The binder covers a surface of a bacterial DUF493 domain-containing protein made up of a helix, the loop leading into it, and neighbouring strand and loop residues. It is an antibody Fv, and each chain is numbered sequentially.

Target: MIDTEFRSEERFARLSIAYDTAEEKECVSSHVDSIIAKYARKPEEIYTTKVANGKEVLVIEYHDCDRQTGDIFEEIMKSLNITCCS

Starting design: VH: QVQLVQSGAEVKKPGASVKVSCKASGYNFTDYPIHWVRQAPGQGLEWMGETRSVPSLITYNEKFKGKATMTRDTSTSTAYMELSSLRSEDTAVYYCTILPGIKDPEDYWGQGTLVTVSS VL: DIVMTQTPLSLSVTPGQPASISCRSSQSVEDSDGDILLEWYLQKPGQSPKLLIYKVSNRYSGVPDRFSGSGSGTGFTLKISRVEAEDVGVYYCFQSTFYPLTFGGGTKLEIK

Here is the predicted structure of the unmutated complex.
Amino acid sequence: MIDTEFRSEERFARLSIAYDTAEEKECVSSHVDSIIAKYARKPEEIYTTKVANGKEVLVIEYHDCDRQTGDIFEEIMKSLNITCCS
Amino acid sequence: QVQLVQSGAEVKKPGASVKVSCKASGYNFTDYPIHWVRQAPGQGLEWMGETRSVPSLITYNEKFKGKATMTRDTSTSTAYMELSSLRSEDTAVYYCTILPGIKDPEDYWGQGTLVTVSS
Amino acid sequence: DIVMTQTPLSLSVTPGQPASISCRSSQSVEDSDGDILLEWYLQKPGQSPKLLIYKVSNRYSGVPDRFSGSGSGTGFTLKISRVEAEDVGVYYCFQSTFYPLTFGGGTKLEIK
């Protein structure tokens, strides 16, 4: 199951995408990379980590909180919901 | 023929809550973010926050975090803003709006909802 | 937060004369892709705000060509080439590039 969390502060926006399976990981990674590639603006950080419940998450951070970053995150979350959601 | 129709005026006592509704029609509700803007009597405009088609993508003006809660109901094409722990300084007209984006120039405003907070 | 400072606070204009309203941002309102979401609104008495100009200089649909916007960096201007009686109201500049989105303080236009 793919699950997402958005957090924003002044000069900071983060999307965290949790997944359970290798198939979900591949789907998430592929779509995120594809969507980010469409924009000249690149995230300052993009990495995987584990959260307290042991799930692996993909973390995407922009160090500006602007309308374009909101559009990018919305595109990612919509794409994952249509394509990667079982 | 895009329309944003808001709920009617409210009179509340300090400490109460209010939930303003904003019913959208004439477009696909998920196509545009909904913003909330307030205008205190005789004052300027102040942006409060933005909701998007993805419910978890909400951006608040820090000033209103803890005061305002913004939600959407896609099944009824309705956006909501709840104001909690009302004080007299929360007396204002509250607008829901669609604002210009990077790609599309959109300009639609609800009629405004006057919320009056008085003892 | 990006502070938008409008000048003048009020303006009294003879019909047919030009008007100019200035808006200055406390920092750049251009994103890394070069987009500048700088808008001008008119709020007529008793009405919701209405869009005049978007992206610095583009007139919104139905807006008369006597309205024009310009600017770059941190300085922006709305010009009305010939003020008409229907132009009365409060003008707001608005940056919608960066969160939180911020309005200018408003400029009241009156007919002299």

At the start, target R67 lies between the two antibody chains, forming a salt bridge with heavy-chain E50 and hydrogen bonds with CDR-L3. CDR-H2 follows the target helix from G70 to K78, while CDR-L1 reaches target R41 and Q68. All structures and binding outcomes here are computed, not measured. Each candidate is made from, and compared with, the best design so far, called the parent.

## Candidate 1: CDR-H2 and CDR-L1

The changes are heavy-chain L57->M + light-chain D31->N. The leucine rests against target F6, F73, E74 and M77, while the aspartate grazes target D66 and Q68. Predicted binding goes up, and this candidate becomes the parent.

Light-chain N31 hydrogen-bonds to target D66, whereas heavy-chain M57 keeps only the contact with target F6. Replacing an acid with a neutral hydrogen-bond donor beside another acid plausibly helps, though neither change is tested alone.

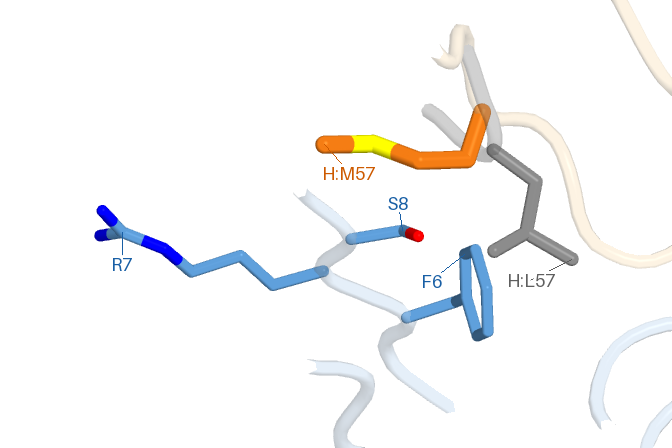
Heavy-chain L57->M near target F6, R7 and S8, with the old binder laid onto the new pose, the old side chain gray, the new one orange and target residues blue. Dashes in these pictures mark polar contacts in a single prediction; only those that persist from model to model count as bonds in the text.

## Candidate 2: Two arginines

This candidate carries light-chain N31->R + Y99->R. The asparagine bonds to target D66, and the tyrosine lies along target C65, D66 and R67, pairing backbones with C65. If tested, it is expected to come out far behind the parent.

No reliable pose emerges, so contacts cannot explain the result. Two new positive charges near target R67 may be unfavorable.

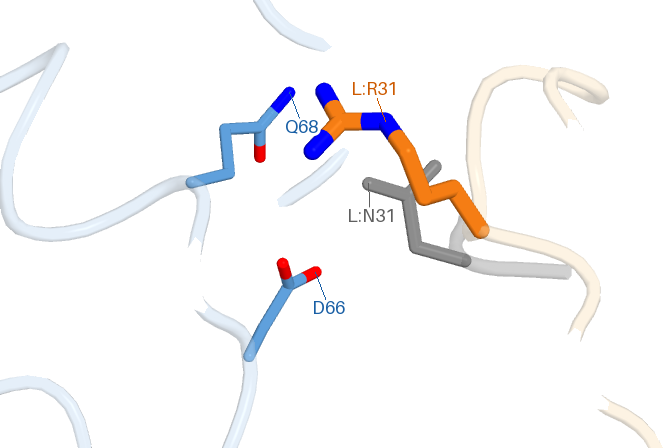
Light-chain N31->R near target D66 and Q68, with the variant laid onto the parent's pose.

## Candidate 3: Valine in CDR-H2

Heavy-chain I58->V shortens a residue that only brushes target S8. Following the change, the modelled complex shows essentially unchanged binding, and the parent stays. Valine makes no lasting contact, suggesting that the missing methyl group contributes little.

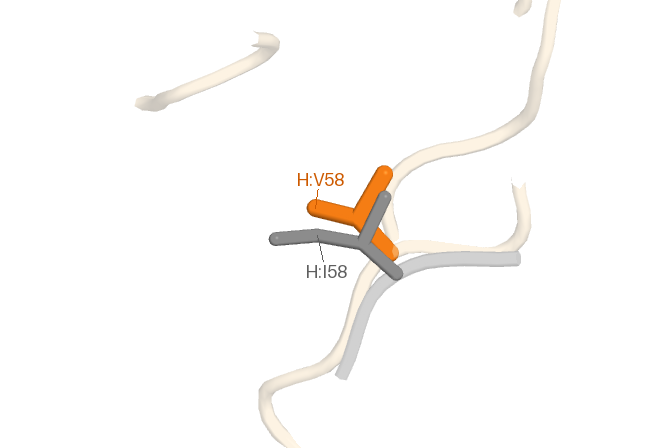
Heavy-chain I58->V, with no target residue close enough to be drawn.

## Candidate 4: CDR-L1 and CDR-L3

In light-chain D33->R + S96->G, the original aspartate contacts target Y39 and A40 and hydrogen-bonds to Q68 and the backbone of A40 and R41. The serine bonds to target R67 through both backbone and side chain. The predicted outcome is a loss of binding.

Arginine merely skims target Y39 and Q68, and glycine keeps only the backbone bond. Both changes remove hydrogen bonds, so either could be responsible.

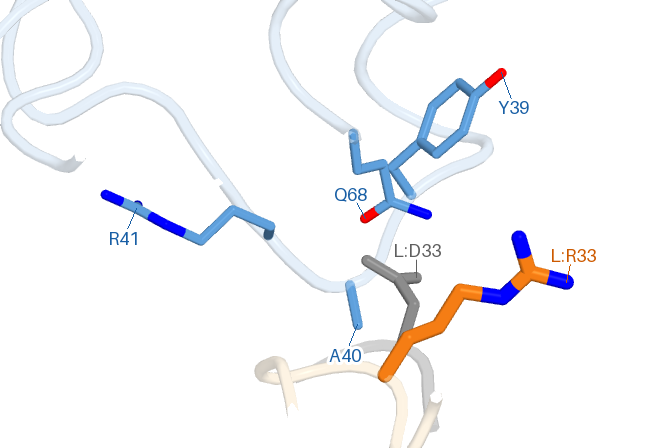
Light-chain D33->R beside target Y39, A40, R41 and Q68.

## Candidate 5: Leucine in CDR-L1

Light-chain D33->L alone replaces the aspartate that bonds to target A40, R41 and Q68. This variant is predicted to lose much of its affinity.

It cannot be placed on the target with any certainty. Leucine resembles aspartate in shape but has no hydrogen-bond acceptor in its side chain, which suggests that this target loop needs a polar partner.

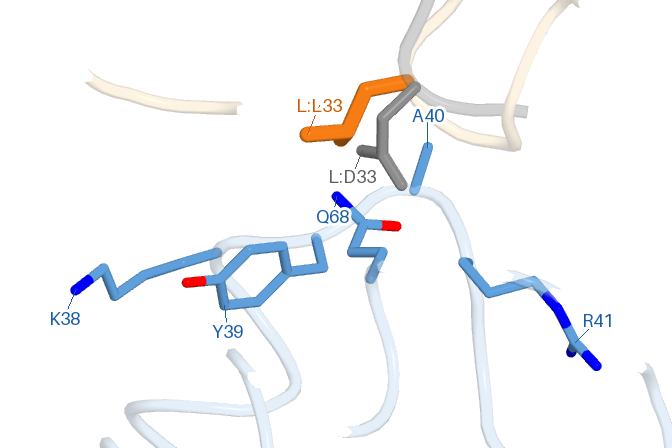
Light-chain D33->L with target K38, Y39, A40, R41 and Q68.

## Candidate 6: Changes in three loops

The changes are heavy-chain R52->Y + heavy-chain G101->D + light-chain Y99->F. The arginine forms salt bridges with target D71 and E74 and bonds to the backbone of G70. The glycine lightly touches target R67, and the tyrosine lines target C65 to R67. The bottom line is poorer predicted binding.

Heavy-chain Y52 hydrogen-bonds to target D71 but cannot form salt bridges, and heavy-chain D101 brings a negative charge near that same acid. Light-chain F99 preserves the tyrosine's contacts, so the altered charges are the likelier cause.

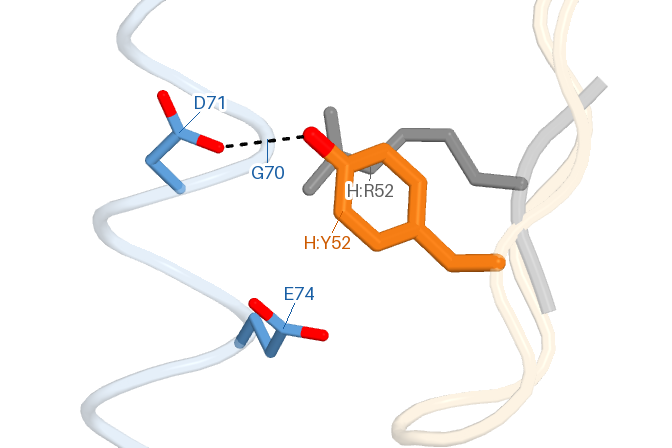
Heavy-chain R52->Y beside target G70, D71 and E74.

## Candidate 7: Methionine in CDR-H1

Heavy-chain H35->M replaces a histidine that hydrogen-bonds to target R67. Predicted binding stays about where it was, and the parent is kept.

Methionine scarcely reaches target R67, and the salt bridge from heavy-chain E50 also disappears. Both interactions seem dispensable, perhaps because the light chain still holds that arginine.

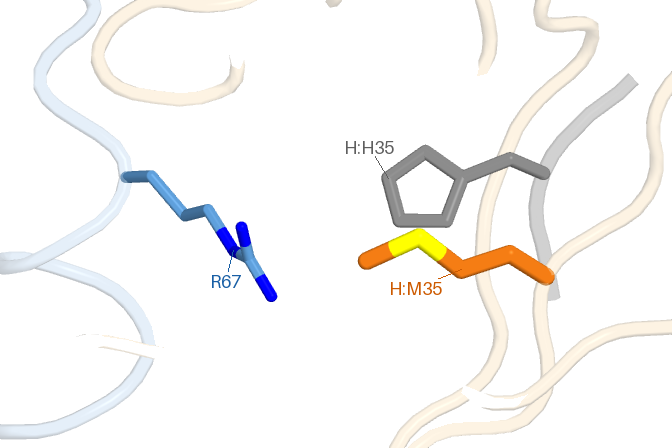
Heavy-chain H35->M beside target R67.

## Candidate 8: Histidine and tryptophan

Heavy-chain R52->H + light-chain D33->W replaces the arginine paired with target D71 and E74 and the aspartate bonded to target A40, R41 and Q68. In a test, this candidate is expected to trail the parent by a wide margin.

Histidine touches only target G70. Tryptophan spreads over target Y39, A40, R41 and Q68 without the hydrogen bonds. Bulk apparently does not make up for lost polar pairing, although the two effects cannot be separated.

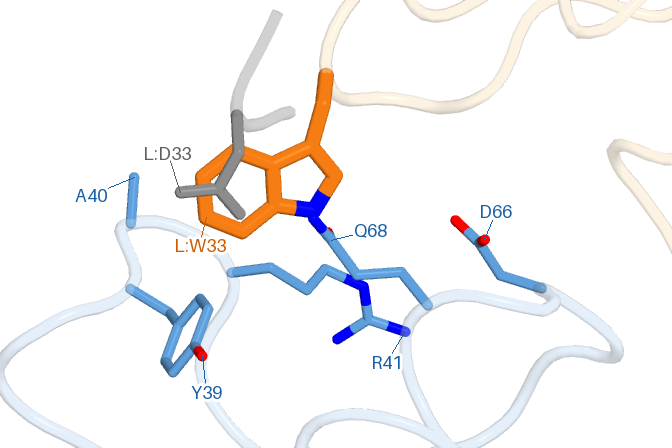
Light-chain D33->W with target Y39, A40, R41, D66 and Q68.

## Candidate 9: An isomer in CDR-H3

Heavy-chain L99->I reshapes a side chain in marginal contact with target R67. After the change, the complex shows much the same computed binding, so the parent stands. Isoleucine is equally peripheral, which probably explains why the branching matters little.

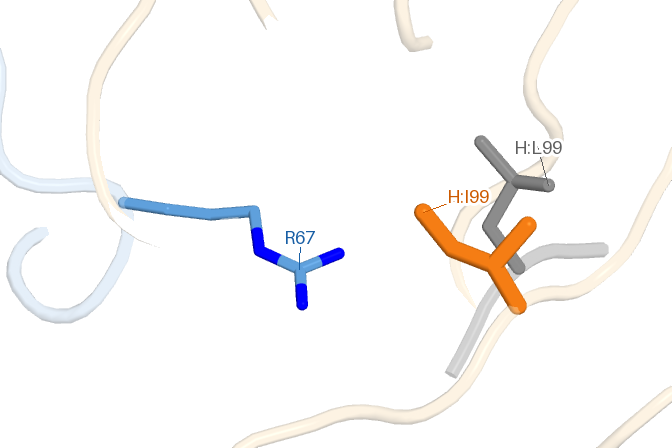
Heavy-chain L99->I near target R67.

## Candidate 10: Two positions in CDR-H2

The changes are heavy-chain R52->Y + P55->D. The arginine bridges target D71 and E74, and in this parent the proline sits against target F6, F73, E74 and M77. The computed outcome is a large loss of binding.

Tyrosine leans on target G70 and E74 without salt bridges, and aspartate finds no stable partner. An acid probably suits this hydrophobic patch poorly, especially beside target E74, and may compound the loss of the arginine.

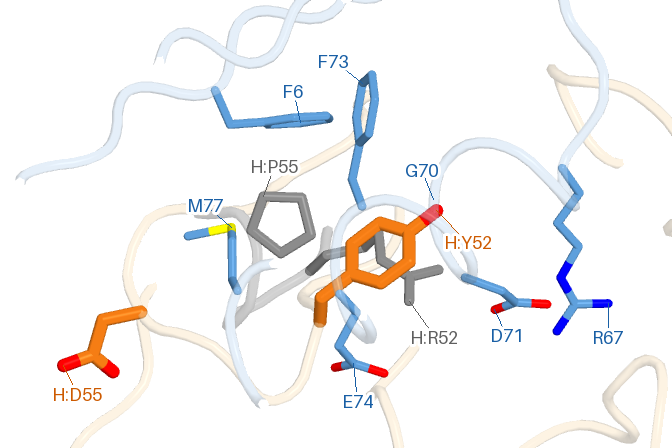
Heavy-chain R52->Y + P55->D with target F6, R67, G70, D71, F73, E74 and M77.

## Candidate 11: Histidine and glutamine

In heavy-chain I58->H + light-chain S32->Q, the isoleucine just reaches target S8 and the serine rests against target R41. The variant is predicted to keep roughly the parent's affinity and is not carried forward.

Histidine grazes target F6 and S8, while glutamine maintains the contact with target R41. Neither appears to add a substantial interaction.

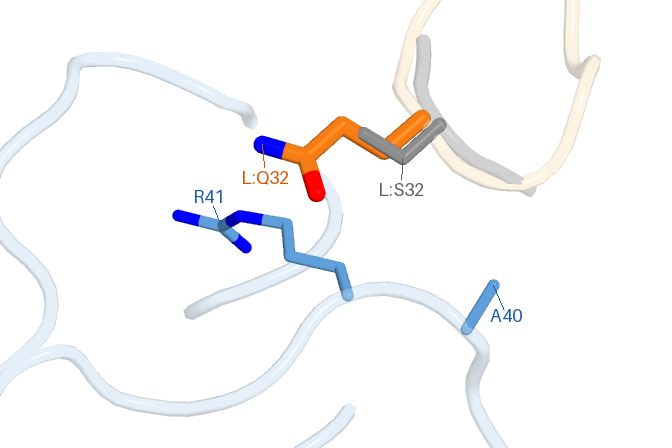
Light-chain S32->Q beside target A40 and R41.

## Candidate 12: Tryptophan in CDR-H2

Heavy-chain T59->W enlarges a residue that makes only glancing contact with target S8. The bottom line is improved predicted binding, and this becomes the parent.

Tryptophan settles against target F6, S8, A13, C65, G70 and F73, spanning strand, loop and helix. Its broad ring likely buries a mostly nonpolar surface that threonine cannot reach. Heavy-chain I102 and light-chain L37 also gain contact with target R67.

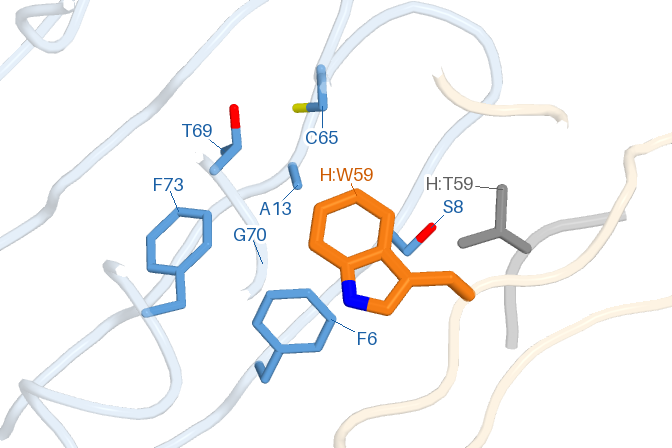
Heavy-chain T59->W among target F6, S8, A13, C65, T69, G70 and F73.

## Candidate 13: Three polar substitutions

The changes are heavy-chain N28->T + heavy-chain D107->N + light-chain S32->D. Neither heavy-chain residue has a persistent target contact, and the serine now only brushes target R41. Predicted binding rises, and all three changes pass into the new parent.

Light-chain D32 lies against target A40 and R41, while light-chain D35 takes over from D33 in hydrogen-bonding to target Q68. An acid near target R41 may be favorable, although no salt bridge appears. The two heavy-chain positions still make no steady contact, but could contribute indirectly.

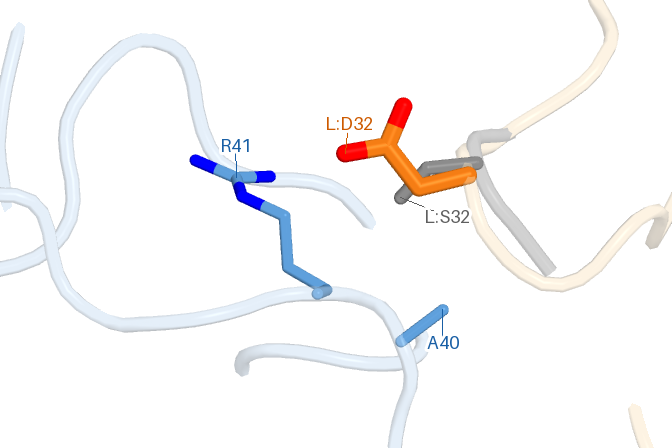
Light-chain S32->D beside target A40 and R41.

## Candidate 14: Tyrosine in CDR-H2

Heavy-chain I58->Y alters a residue whose backbone now hydrogen-bonds to target S8. If tested, it is expected to finish about level with the parent, which is retained.

That bond survives, though heavy-chain S53 loses its backbone bond to target E74. As with valine and histidine here, the side chain seems to matter little.

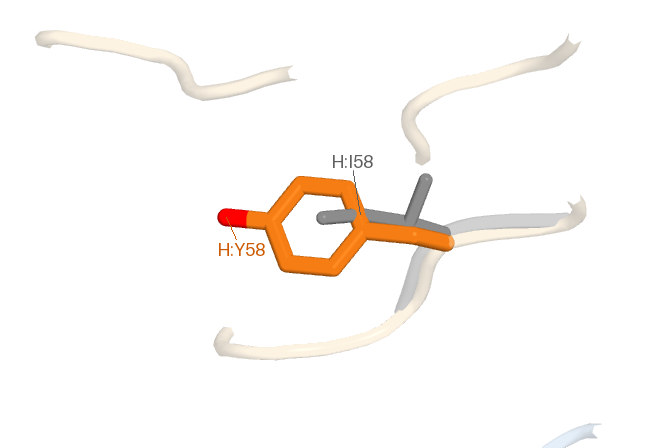
Heavy-chain I58->Y, with no target residue near enough to be shown.

## Candidate 15: Two aromatic positions

In heavy-chain W59->T + light-chain Y99->F, the tryptophan covers the patch around target F6 and F73, and the tyrosine runs along target C65 to R67. Following these changes, the modelled complex shows impaired binding.

Threonine retains only a faint contact with target S8, although heavy-chain P55 now meets target F6, F73 and E74. Phenylalanine keeps the backbone bond to target C65 but loses touch with D66. Given candidate 12, removing the tryptophan is the likelier cause.

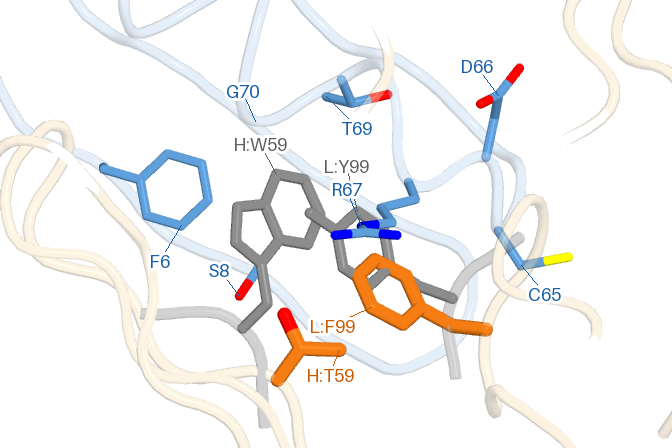
Light-chain Y99->F + heavy-chain W59->T with target F6, S8, C65, D66, R67, T69 and G70.

## Candidate 16: Lysine and aspartate

Heavy-chain R52->K + light-chain S96->D changes two residues that hydrogen-bond to target R67, with the arginine also bridging target D71 and E74. This variant is predicted to lose a great deal of affinity.

Lysine keeps the salt bridge to target D71 alone. Aspartate gains a salt bridge to target R67 in place of the serine's bonds, and heavy-chain W59 loses contact with target F73. The geometry of this network seems to matter beyond charge, though neither change is isolated.

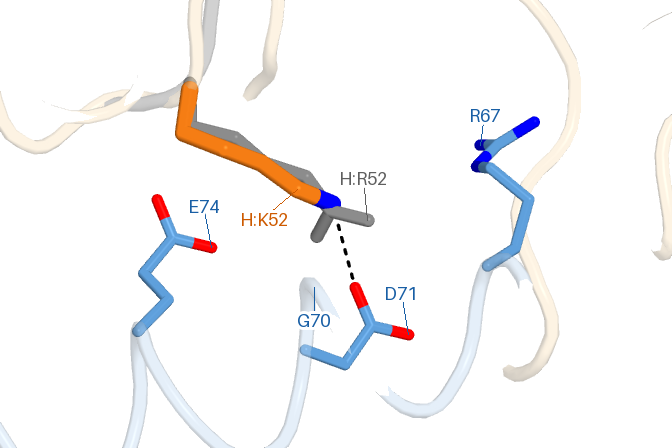
Heavy-chain R52->K beside target R67, G70, D71 and E74.

## Candidate 17: Two smaller side chains

Heavy-chain W59->T + light-chain D32->A replaces the tryptophan on the patch around target F6 and F73 and the aspartate against target A40 and R41. The predicted outcome is a loss of binding.

Threonine only skims target F6 and S8, alanine touches just target R41, and heavy-chain I58 loses its backbone bond to target S8. Uncovering the nonpolar patch probably contributes, while the alanine's share is unknown.

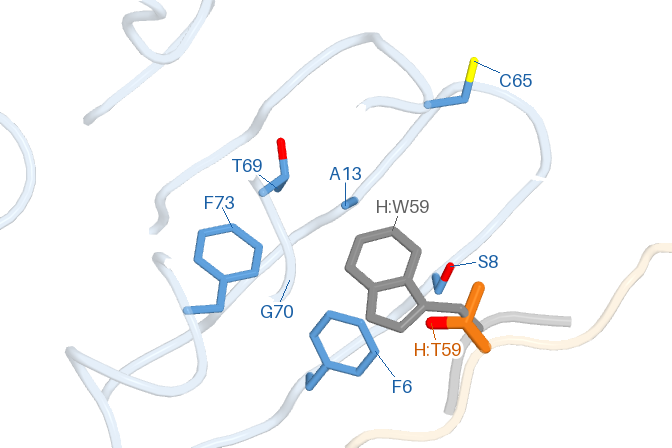
Heavy-chain W59->T among target F6, S8, A13, C65, T69, G70 and F73.

## What the target asks of a binder

The best design is candidate 13, predicted to bind far better than the start. It carries heavy-chain N28->T + L57->M + T59->W + D107->N and light-chain D31->N + S32->D.

Final design: VH: QVQLVQSGAEVKKPGASVKVSCKASGYTFTDYPIHWVRQAPGQGLEWMGETRSVPSMIWYNEKFKGKATMTRDTSTSTAYMELSSLRSEDTAVYYCTILPGIKDPENYWGQGTLVTVSS VL: DIVMTQTPLSLSVTPGQPASISCRSSQSVENDDGDILLEWYLQKPGQSPKLLIYKVSNRYSGVPDRFSGSGSGTGFTLKISRVEAEDVGVYYCFQSTFYPLTFGGGTKLEIK

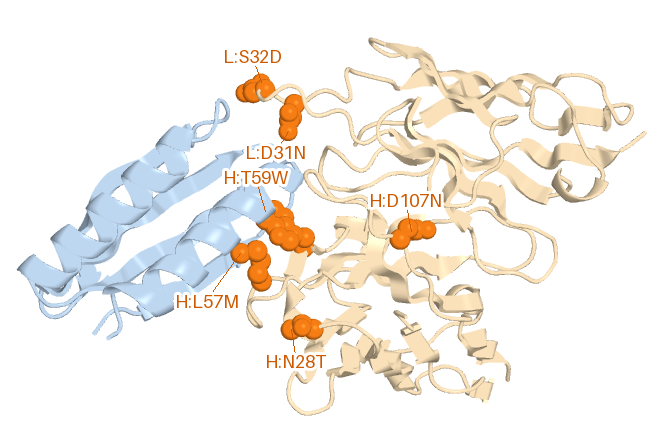
The final complex, with the target pale blue, the binder pale orange and side chains that differ from the start as orange spheres.

The clearest preferences come from single changes. The predictions favor a large aromatic, tryptophan, at heavy-chain 59 to cover the patch around target F6, A13 and F73. They also favor a short hydrogen-bond acceptor, aspartate, at light-chain 33 to meet the backbone of target A40 and R41.

Combined changes point less firmly to arginine at heavy-chain 52 for target D71 and E74, a neutral amide at light-chain 31 beside target D66, and an acid at light-chain 32 near target R41. The favored designs also keep light-chain S96 and Y99 along target C65 to R67.

Heavy-chain 35, 58 and 99 tolerate the substitutions tried, without predicted gain. The predictions argue against shrinking heavy-chain W59 or making light-chain 33 hydrophobic or positive. They also suggest caution in replacing heavy-chain R52, even with lysine, and in adding charges at heavy-chain 55 or around target R67.